How do you grip a surface where acidic side chains sit right beside greasy ones? A binder has to cover the hydrophobic patches without stranding a charge away from water. That is the problem posed by our target, a retrotransposon gag domain-containing protein from Smittium simulii.

Here is the target sequence: MNTEHLGDGTDIDKPEIWIKKFEKLAGMNKWSDQETSDVFEFLMSGRAGEWYSNKAKMVEWTSIKKEFLAQFSA

And here is the starting antibody Fv: VH: EVQLQQSGPELEKPGASVKISCKASGYDFTSRVMNWVKQSNGKSLEWIGNIFVSVNIESYNQKFKGRATLTVDKSSSTAYMQLKSLTSEDSAVYYCARFRRRSRGMDYWGQGTTLTVSS VL: DIQMTQSPASLSASVGETVTITCRASKNIGLLLAWYQQKQGKSPQLLVYNADDLAEGVPSRFSGSGSGTQFSLKINSLQPEDFGSYYCQHGFNRLVTFGGGTKLEIK

Co-folded model of the target and the binder:
Amino acid sequence: MNTEHLGDGTDIDKPEIWIKKFEKLAGMNKWSDQETSDVFEFLMSGRAGEWYSNKAKMVEWTSIKKEFLAQFSA
Amino acid sequence: EVQLQQSGPELEKPGASVKISCKASGYDFTSRVMNWVKQSNGKSLEWIGNIFVSVNIESYNQKFKGRATLTVDKSSSTAYMQLKSLTSEDSAVYYCARFRRRSRGMDYWGQGTTLTVSS
Amino acid sequence: DIQMTQSPASLSASVGETVTITCRASKNIGLLLAWYQQKQGKSPQLLVYNADDLAEGVPSRFSGSGSGTQFSLKINSLQPEDFGSYYCQHGFNRLVTFGGGTKLEIK
Repeated sequence: MNTEHLGDGTDIDKPEIWIKKFEKLAGMNKWSDQETSDVFEFLMSGRAGEWYSNKAKMVEWTSIKKEFLAQFSA
Repeated sequence: EVQLQQSGPELEKPGASVKISCKASGYDFTSRVMNWVKQSNGKSLEWIGNIFVSVNIESYNQKFKGRATLTVDKSSSTAYMQLKSLTSEDSAVYYCARFRRRSRGMDYWGQGTTLTVSS
Repeated sequence: DIQMTQSPASLSASVGETVTITCRASKNIGLLLAWYQQKQGKSPQLLVYNADDLAEGVPSRFSGSGSGTQFSLKINSLQPEDFGSYYCQHGFNRLVTFGGGTKLEIK
């Protein structure tokens, strides 16, 4: 699995681009919604990690994606 | 039923290396994160690192970087922890433990592998 | 790195008492806190994850609470099988650190 194109953690400077790259990786690997959410959670670090630590109970990818973009898109 | 079965006890000399195995069964090994934890004197728990198997991303406790190496064999559903340049301080019980989904708590643990490092 | 300060280090209590163990993080870790029980000679067992969610099969007399930097594990109506060691653990920022542990002894 090659995740190097996503950076060394969550980069929130360009959140829409990051999400597009992440979802492309998920599609290439045919991850289920659950797997996509699990990998996303694992990658969360820095400011995105702090945000996600208070959202750890969210389970559905579409909800997680929506909240991430709402938080970090400017 | 989820099980994590670790390799047996190890006796080593200072300066040697050891490789401990953890064979997983009862779940999709590749979809989860495997952790390694050291327990000294039956008390202190120290996280060594983890590996997200399907994406092959490793994270390490800075204390163990350069000495510990985490690998997996997906075909045998087995995780490995190699520790090199052993000292007597490495004498401990070593566990593999899986993250619970949607949590960073460890819901299943191996039985532990005792490492003794002595002259 | 995030330090985890767990207290007390040891605790004696009688069957039927309620006890509380605390864990303090040096930085805000949100809800990413777990609690474990370890009986002598056994592997740790998950009690609580995400600060206040009970793991499957854990009796309801156990409860976790807290967020941010202050967390507690409460054991109501202590039973003989509850003796052993207890650990908190954070999983914030792709790192994991355990608290120093609490040894619970039944009088």

Every structure and binding effect here is a computed best guess, with nothing measured. Numbering is sequential along each chain; binder residues carry VH or VL, and the others are the target's.

We begin with VH Ser54Asp + VH Arg104Gln. The serine has no steady partner, while the arginine lies against Glu41, salt-bridging it and hydrogen-bonding to its backbone. Relative to the start, the pair seems to leave predicted complex formation unaffected. The aspartate sits near the like-charged Glu35 and the glutamine only grazes Ala56, but other contacts shift and may compensate. The starting Fv remains our working design.

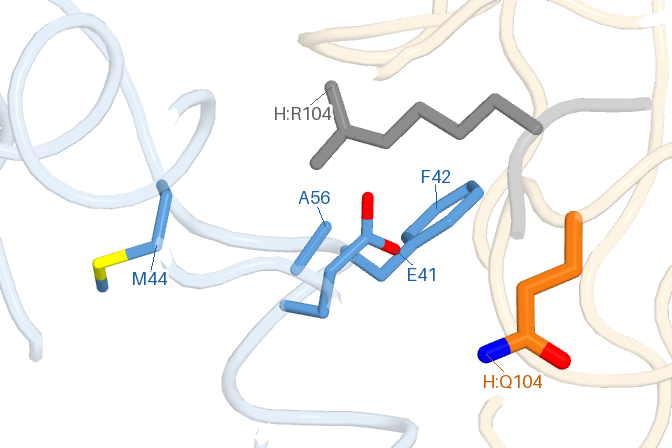
VH Arg104Gln is shown near Glu41, Phe42, Met44 and Ala56, with the old side chain gray, the new one orange and target residues blue. Throughout, dashed lines are the polar contacts of just the one model drawn; the discussion ignores those that don't recur across predictions.

Now take VH Val33Ile + VL Asp52Ser. The valine rests on Phe42, and the aspartate pairs with Lys57. The short version of the prediction: likely worse binding. Isoleucine still meets Phe42, but serine finds no lasting partner. The lost salt bridge is a plausible cause, though the swaps are not separated.

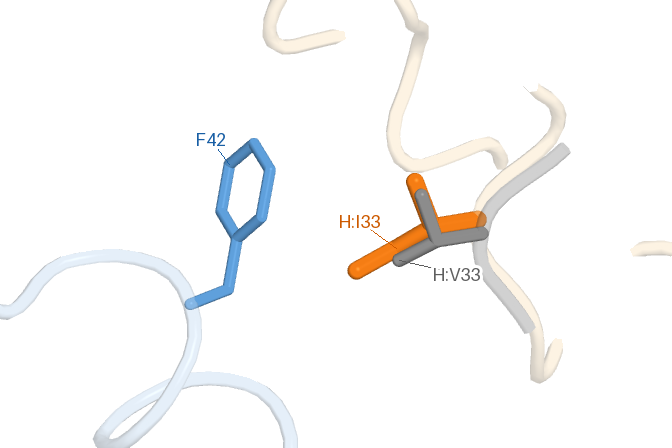
VH Val33Ile is shown beside target Phe42.

Next comes VH Arg104Met + VL Gly30Val. The arginine holds Glu41, and the glycine brushes Ser53 and Asn54. Assuming the binder acquires both, the complex is expected to be less stable. No reliable binding arrangement emerges, so contacts cannot tell us why.

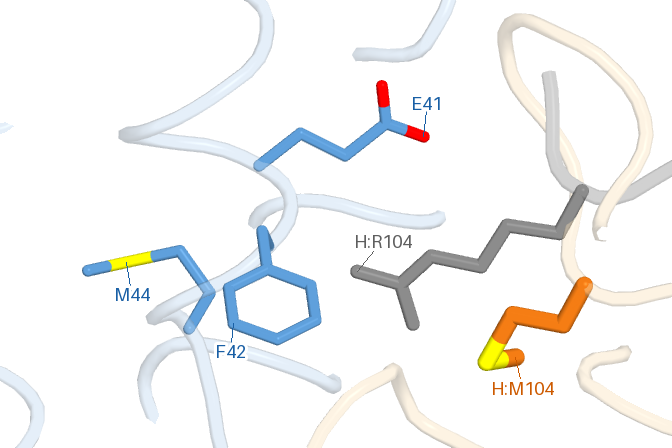
VH Arg104Met is shown with target Glu41, Phe42 and Met44.

Consider VH Phe52His + VH Phe99Arg. The first ring covers Asp38, Val39 and Phe42; the second has no consistent contact. Per the model, this mutant probably boosts affinity. Histidine keeps Val39 and Phe42, while arginine lies on Phe42 and salt-bridges Glu41. Both plausibly suit a hydrophobic patch edged with acids, and together they enter the working design.

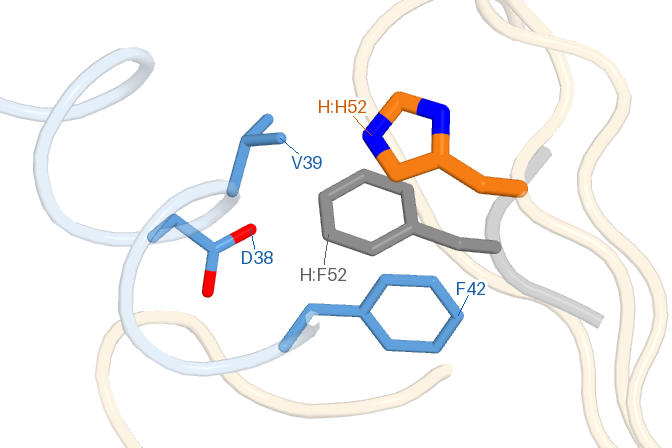
VH Phe52His is shown with target Asp38, Val39 and Phe42.

What about VH Arg102Asn? This arginine touches Val59 and hydrogen-bonds through its own backbone to Asp38. If the swap were made, predicted binding would probably improve. Asparagine retains both contacts and adds a hydrogen bond to Ser37, suggesting that a compact polar group fits well here. We carry it forward.

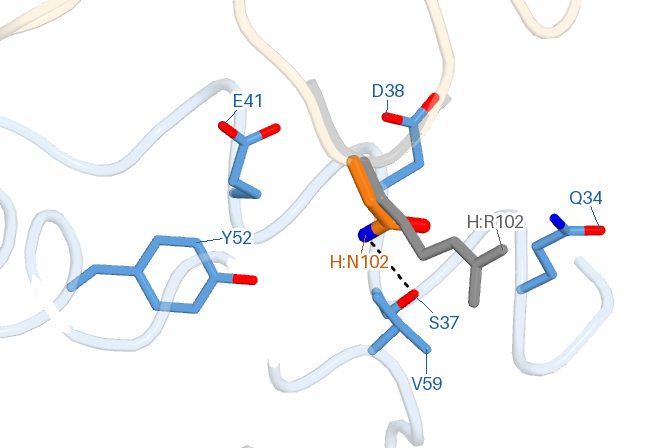
VH Arg102Asn is shown among target Ser37, Asp38, Tyr52 and Val59.

VH Ser54Asn changes a serine that only skims Asn29 and Trp31. Relative to the working design, it seems to make no difference to modelled complex formation. The amide gains a hydrogen bond to Asn29, perhaps merely replacing one to water. We keep serine.

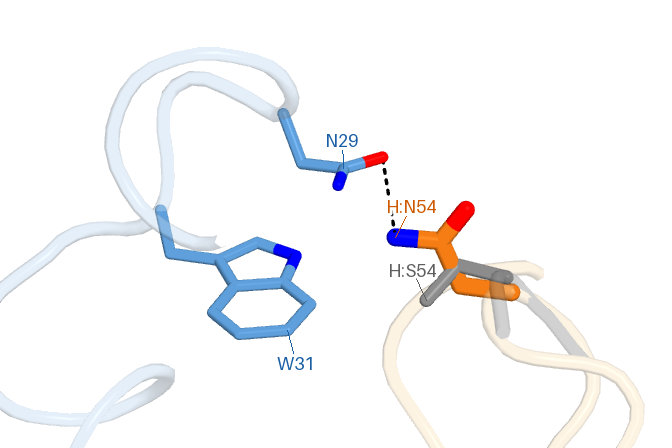
VH Ser54Asn is shown beside target Asn29 and Trp31.

VL Lys27His replaces a lysine with no regular target contact. The computed verdict, in short: likely no change. Histidine finds no partner either, which presumably explains the indifference, and the lysine stays.

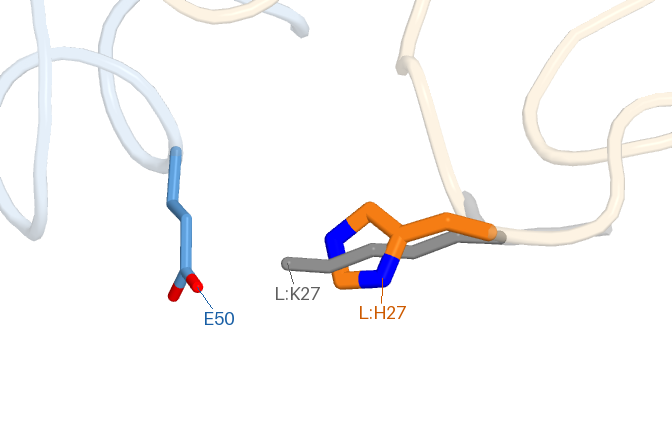
VL Lys27His is shown with target Glu50.

Now try VH Arg101Tyr + VL Gly30Leu. The arginine leans on Gln34 and Asp38 and salt-bridges Glu35 and Asp38; the glycine just reaches Ser53 and Asn54. With both swaps, the complex is predicted to be far less stable, and its geometry is uncertain. Lost charge pairing or crowding at the glycine could be responsible.

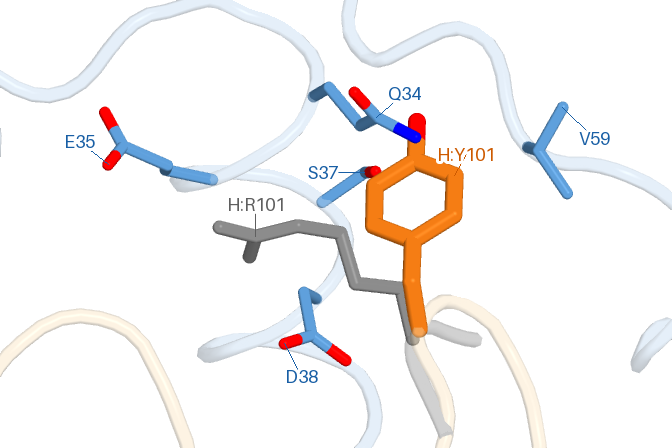
VH Arg101Tyr is overlaid on the earlier design's pose, near target Gln34, Glu35 and Asp38.

In VL Leu31Phe, the original leucine contacts Asn54 and Lys57 and shares a backbone-to-backbone hydrogen bond with Ser53. Per the model, the swap probably lowers affinity. Phenylalanine preserves all those contacts, and the small shifts elsewhere offer no clear explanation.

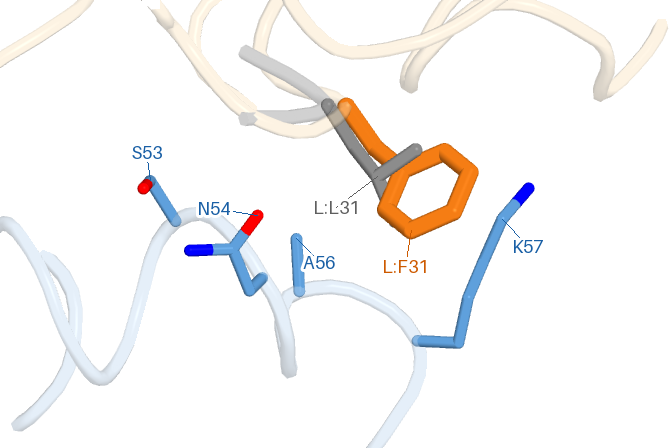
VL Leu31Phe is shown with target Ser53, Asn54, Ala56 and Lys57.

VH His52Phe restores the starting residue where histidine sits on Val39 and Phe42. If we made this swap, modelled binding would probably be compromised. Phenylalanine regains contact with Asp38, but VH Arg99 loses the salt bridge it has by now formed there. Histidine thus seems to matter in its own right, perhaps as a more polar neighbor for that charge pair.

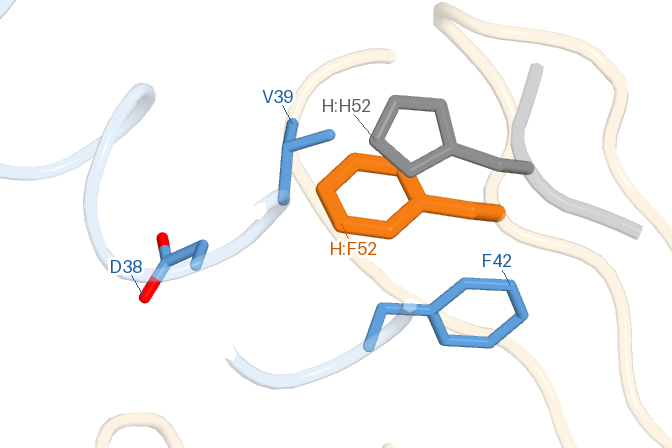
VH His52Phe is shown with target Asp38, Val39 and Phe42.

VH Ser54Leu returns us to the serine at the fringe of Asn29 and Trp31. Relative to the working design, it seems to favor complex formation in the model. Leucine settles against Trp31 and Glu35, and VH His52 gains a hydrogen bond to Asp38, although VH Arg101 loses its bridge to Glu35 and VH Asn102 its bond to Ser37. Nonpolar packing apparently offers something that aspartate and asparagine do not. Leucine joins the working design.

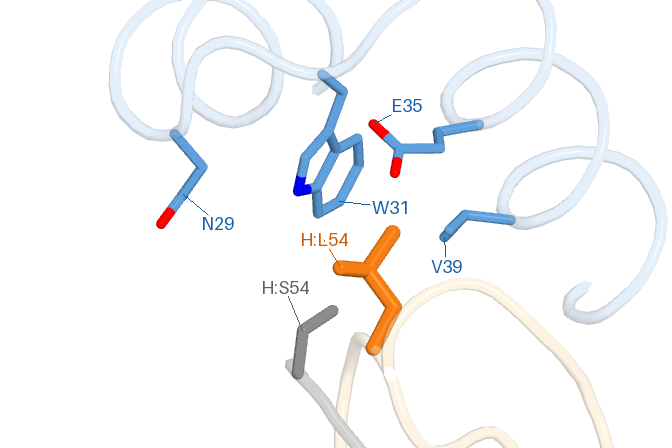
VH Ser54Leu is shown among target Asn29, Trp31, Glu35 and Val39.

Take VH His52Trp + VH Asn102Trp. The histidine engages Asp38, Val39 and Phe42, and the asparagine touches Val59. The prediction in brief: likely much worse binding. The model cannot place this mutant with confidence. The indoles may be too bulky, but we cannot single out either.

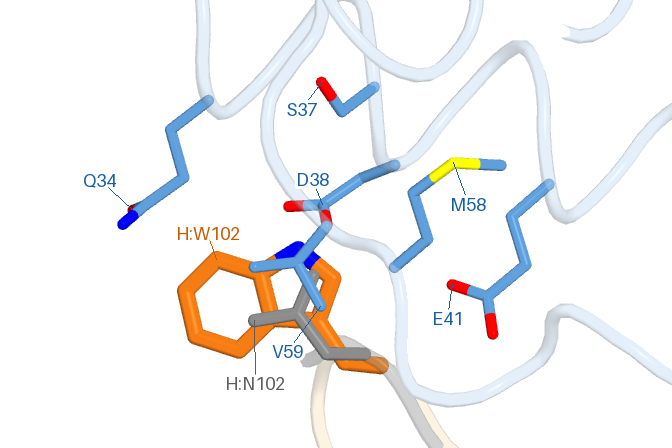
VH Asn102Trp is shown near target Ser37, Asp38, Glu41 and Val59.

Next is VH Ser31Asn + VL Asn93Tyr. The serine rests against Glu35; the original asparagine contacts Ser45 and hydrogen-bonds to the Gly46 backbone. Assuming both go in, the computed complex will be less stable. Tyrosine keeps those partners and adds Gly49 and Glu50, while VH Asn31 meets Trp31. However, VH His52 lets go of Asp38 and Val39, and VH Leu54 of Glu35. Those losses may outweigh the gains.

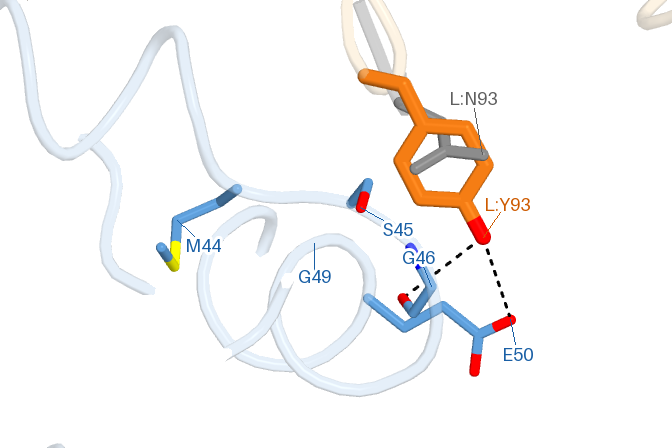
VL Asn93Tyr is shown with target Ser45, Gly46, Gly49 and Glu50.

VL Asp53His + VL Asn93Ile changes an aspartate paired with Lys57 and that same asparagine at Ser45 and Gly46. Per the model, affinity probably falls sharply. There is no dependable structure to inspect, but giving up both a negative charge and a hydrogen-bonding side chain could explain it.

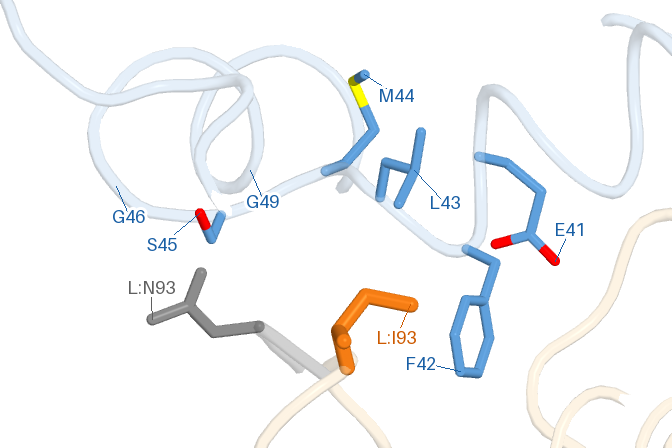
VL Asn93Ile is overlaid on the earlier design's pose, near target Met44, Ser45 and Gly46.

VH Val33Thr alters the valine lying on Phe42. If it were made, predicted binding would probably be about the same. Threonine keeps the contact, presumably because it has much the same branched shape. We stay with valine.

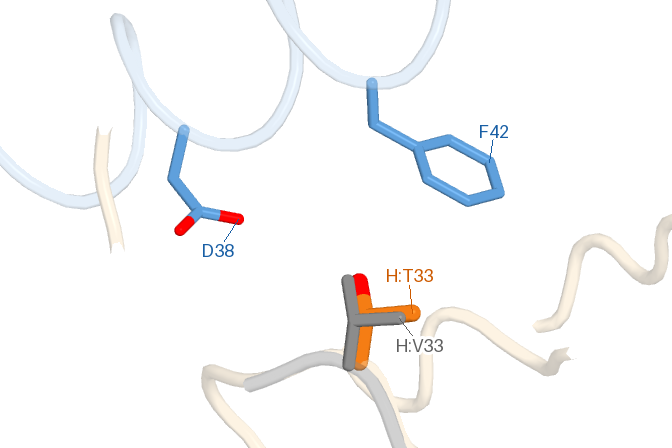
VH Val33Thr is shown beside target Asp38 and Phe42.

Consider VH Arg99Trp + VH Asn102Phe. The arginine bridges Asp38 and Glu41 and lies on Phe42; the asparagine contacts Val59. Relative to the working design, the pair seems to disfavor predicted complex formation. Phenylalanine spreads over Gln34, Ser37, Asp38 and Val59, but tryptophan holds nothing steadily. The extra packing probably cannot repay the lost salt bridges.

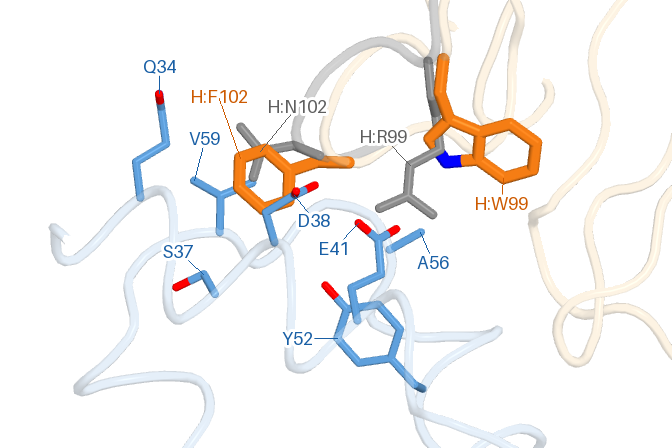
VH Arg99Trp + VH Asn102Phe is shown with target Gln34, Ser37, Asp38, Glu41 and Val59.

So the best design carries VH Phe52His + VH Ser54Leu + VH Phe99Arg + VH Arg102Asn. It is predicted to bind far better than the start, with a confidently modelled interface.

Here is its sequence: VH: EVQLQQSGPELEKPGASVKISCKASGYDFTSRVMNWVKQSNGKSLEWIGNIHVLVNIESYNQKFKGRATLTVDKSSSTAYMQLKSLTSEDSAVYYCARRRRNSRGMDYWGQGTTLTVSS VL: DIQMTQSPASLSASVGETVTITCRASKNIGLLLAWYQQKQGKSPQLLVYNADDLAEGVPSRFSGSGSGTQFSLKINSLQPEDFGSYYCQHGFNRLVTFGGGTKLEIK

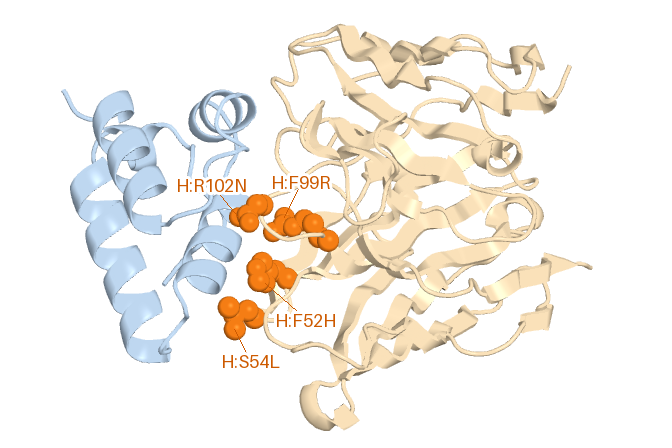
The whole complex is shown with the target pale blue, the binder pale orange and the changed side chains as orange spheres.

What does this target want, then? The predictions favor arginines at VH 99 and VH 101, facing the acidic stretch around Asp38 and Glu41, though neither is tested alone. They favor histidine at VH 52, where packing on Val39 and Phe42 meets hydrogen bonding to Asp38, along with hydrophobic leucine at VH 54 against Trp31 and compact, polar asparagine at VH 102. A small branched residue suffices at VH 33.

On the light chain, they favor keeping leucine at VL 31 and, on the evidence of paired swaps, glycine at VL 30, asparagine at VL 93 and the aspartates at VL 52 and VL 53 beside Lys57. They discourage large aromatics at VH 52, VH 99, VH 101 and VH 102, and they suggest that extra contact is a poor bargain when it costs the charge pairs and hydrogen bonds around Asp38.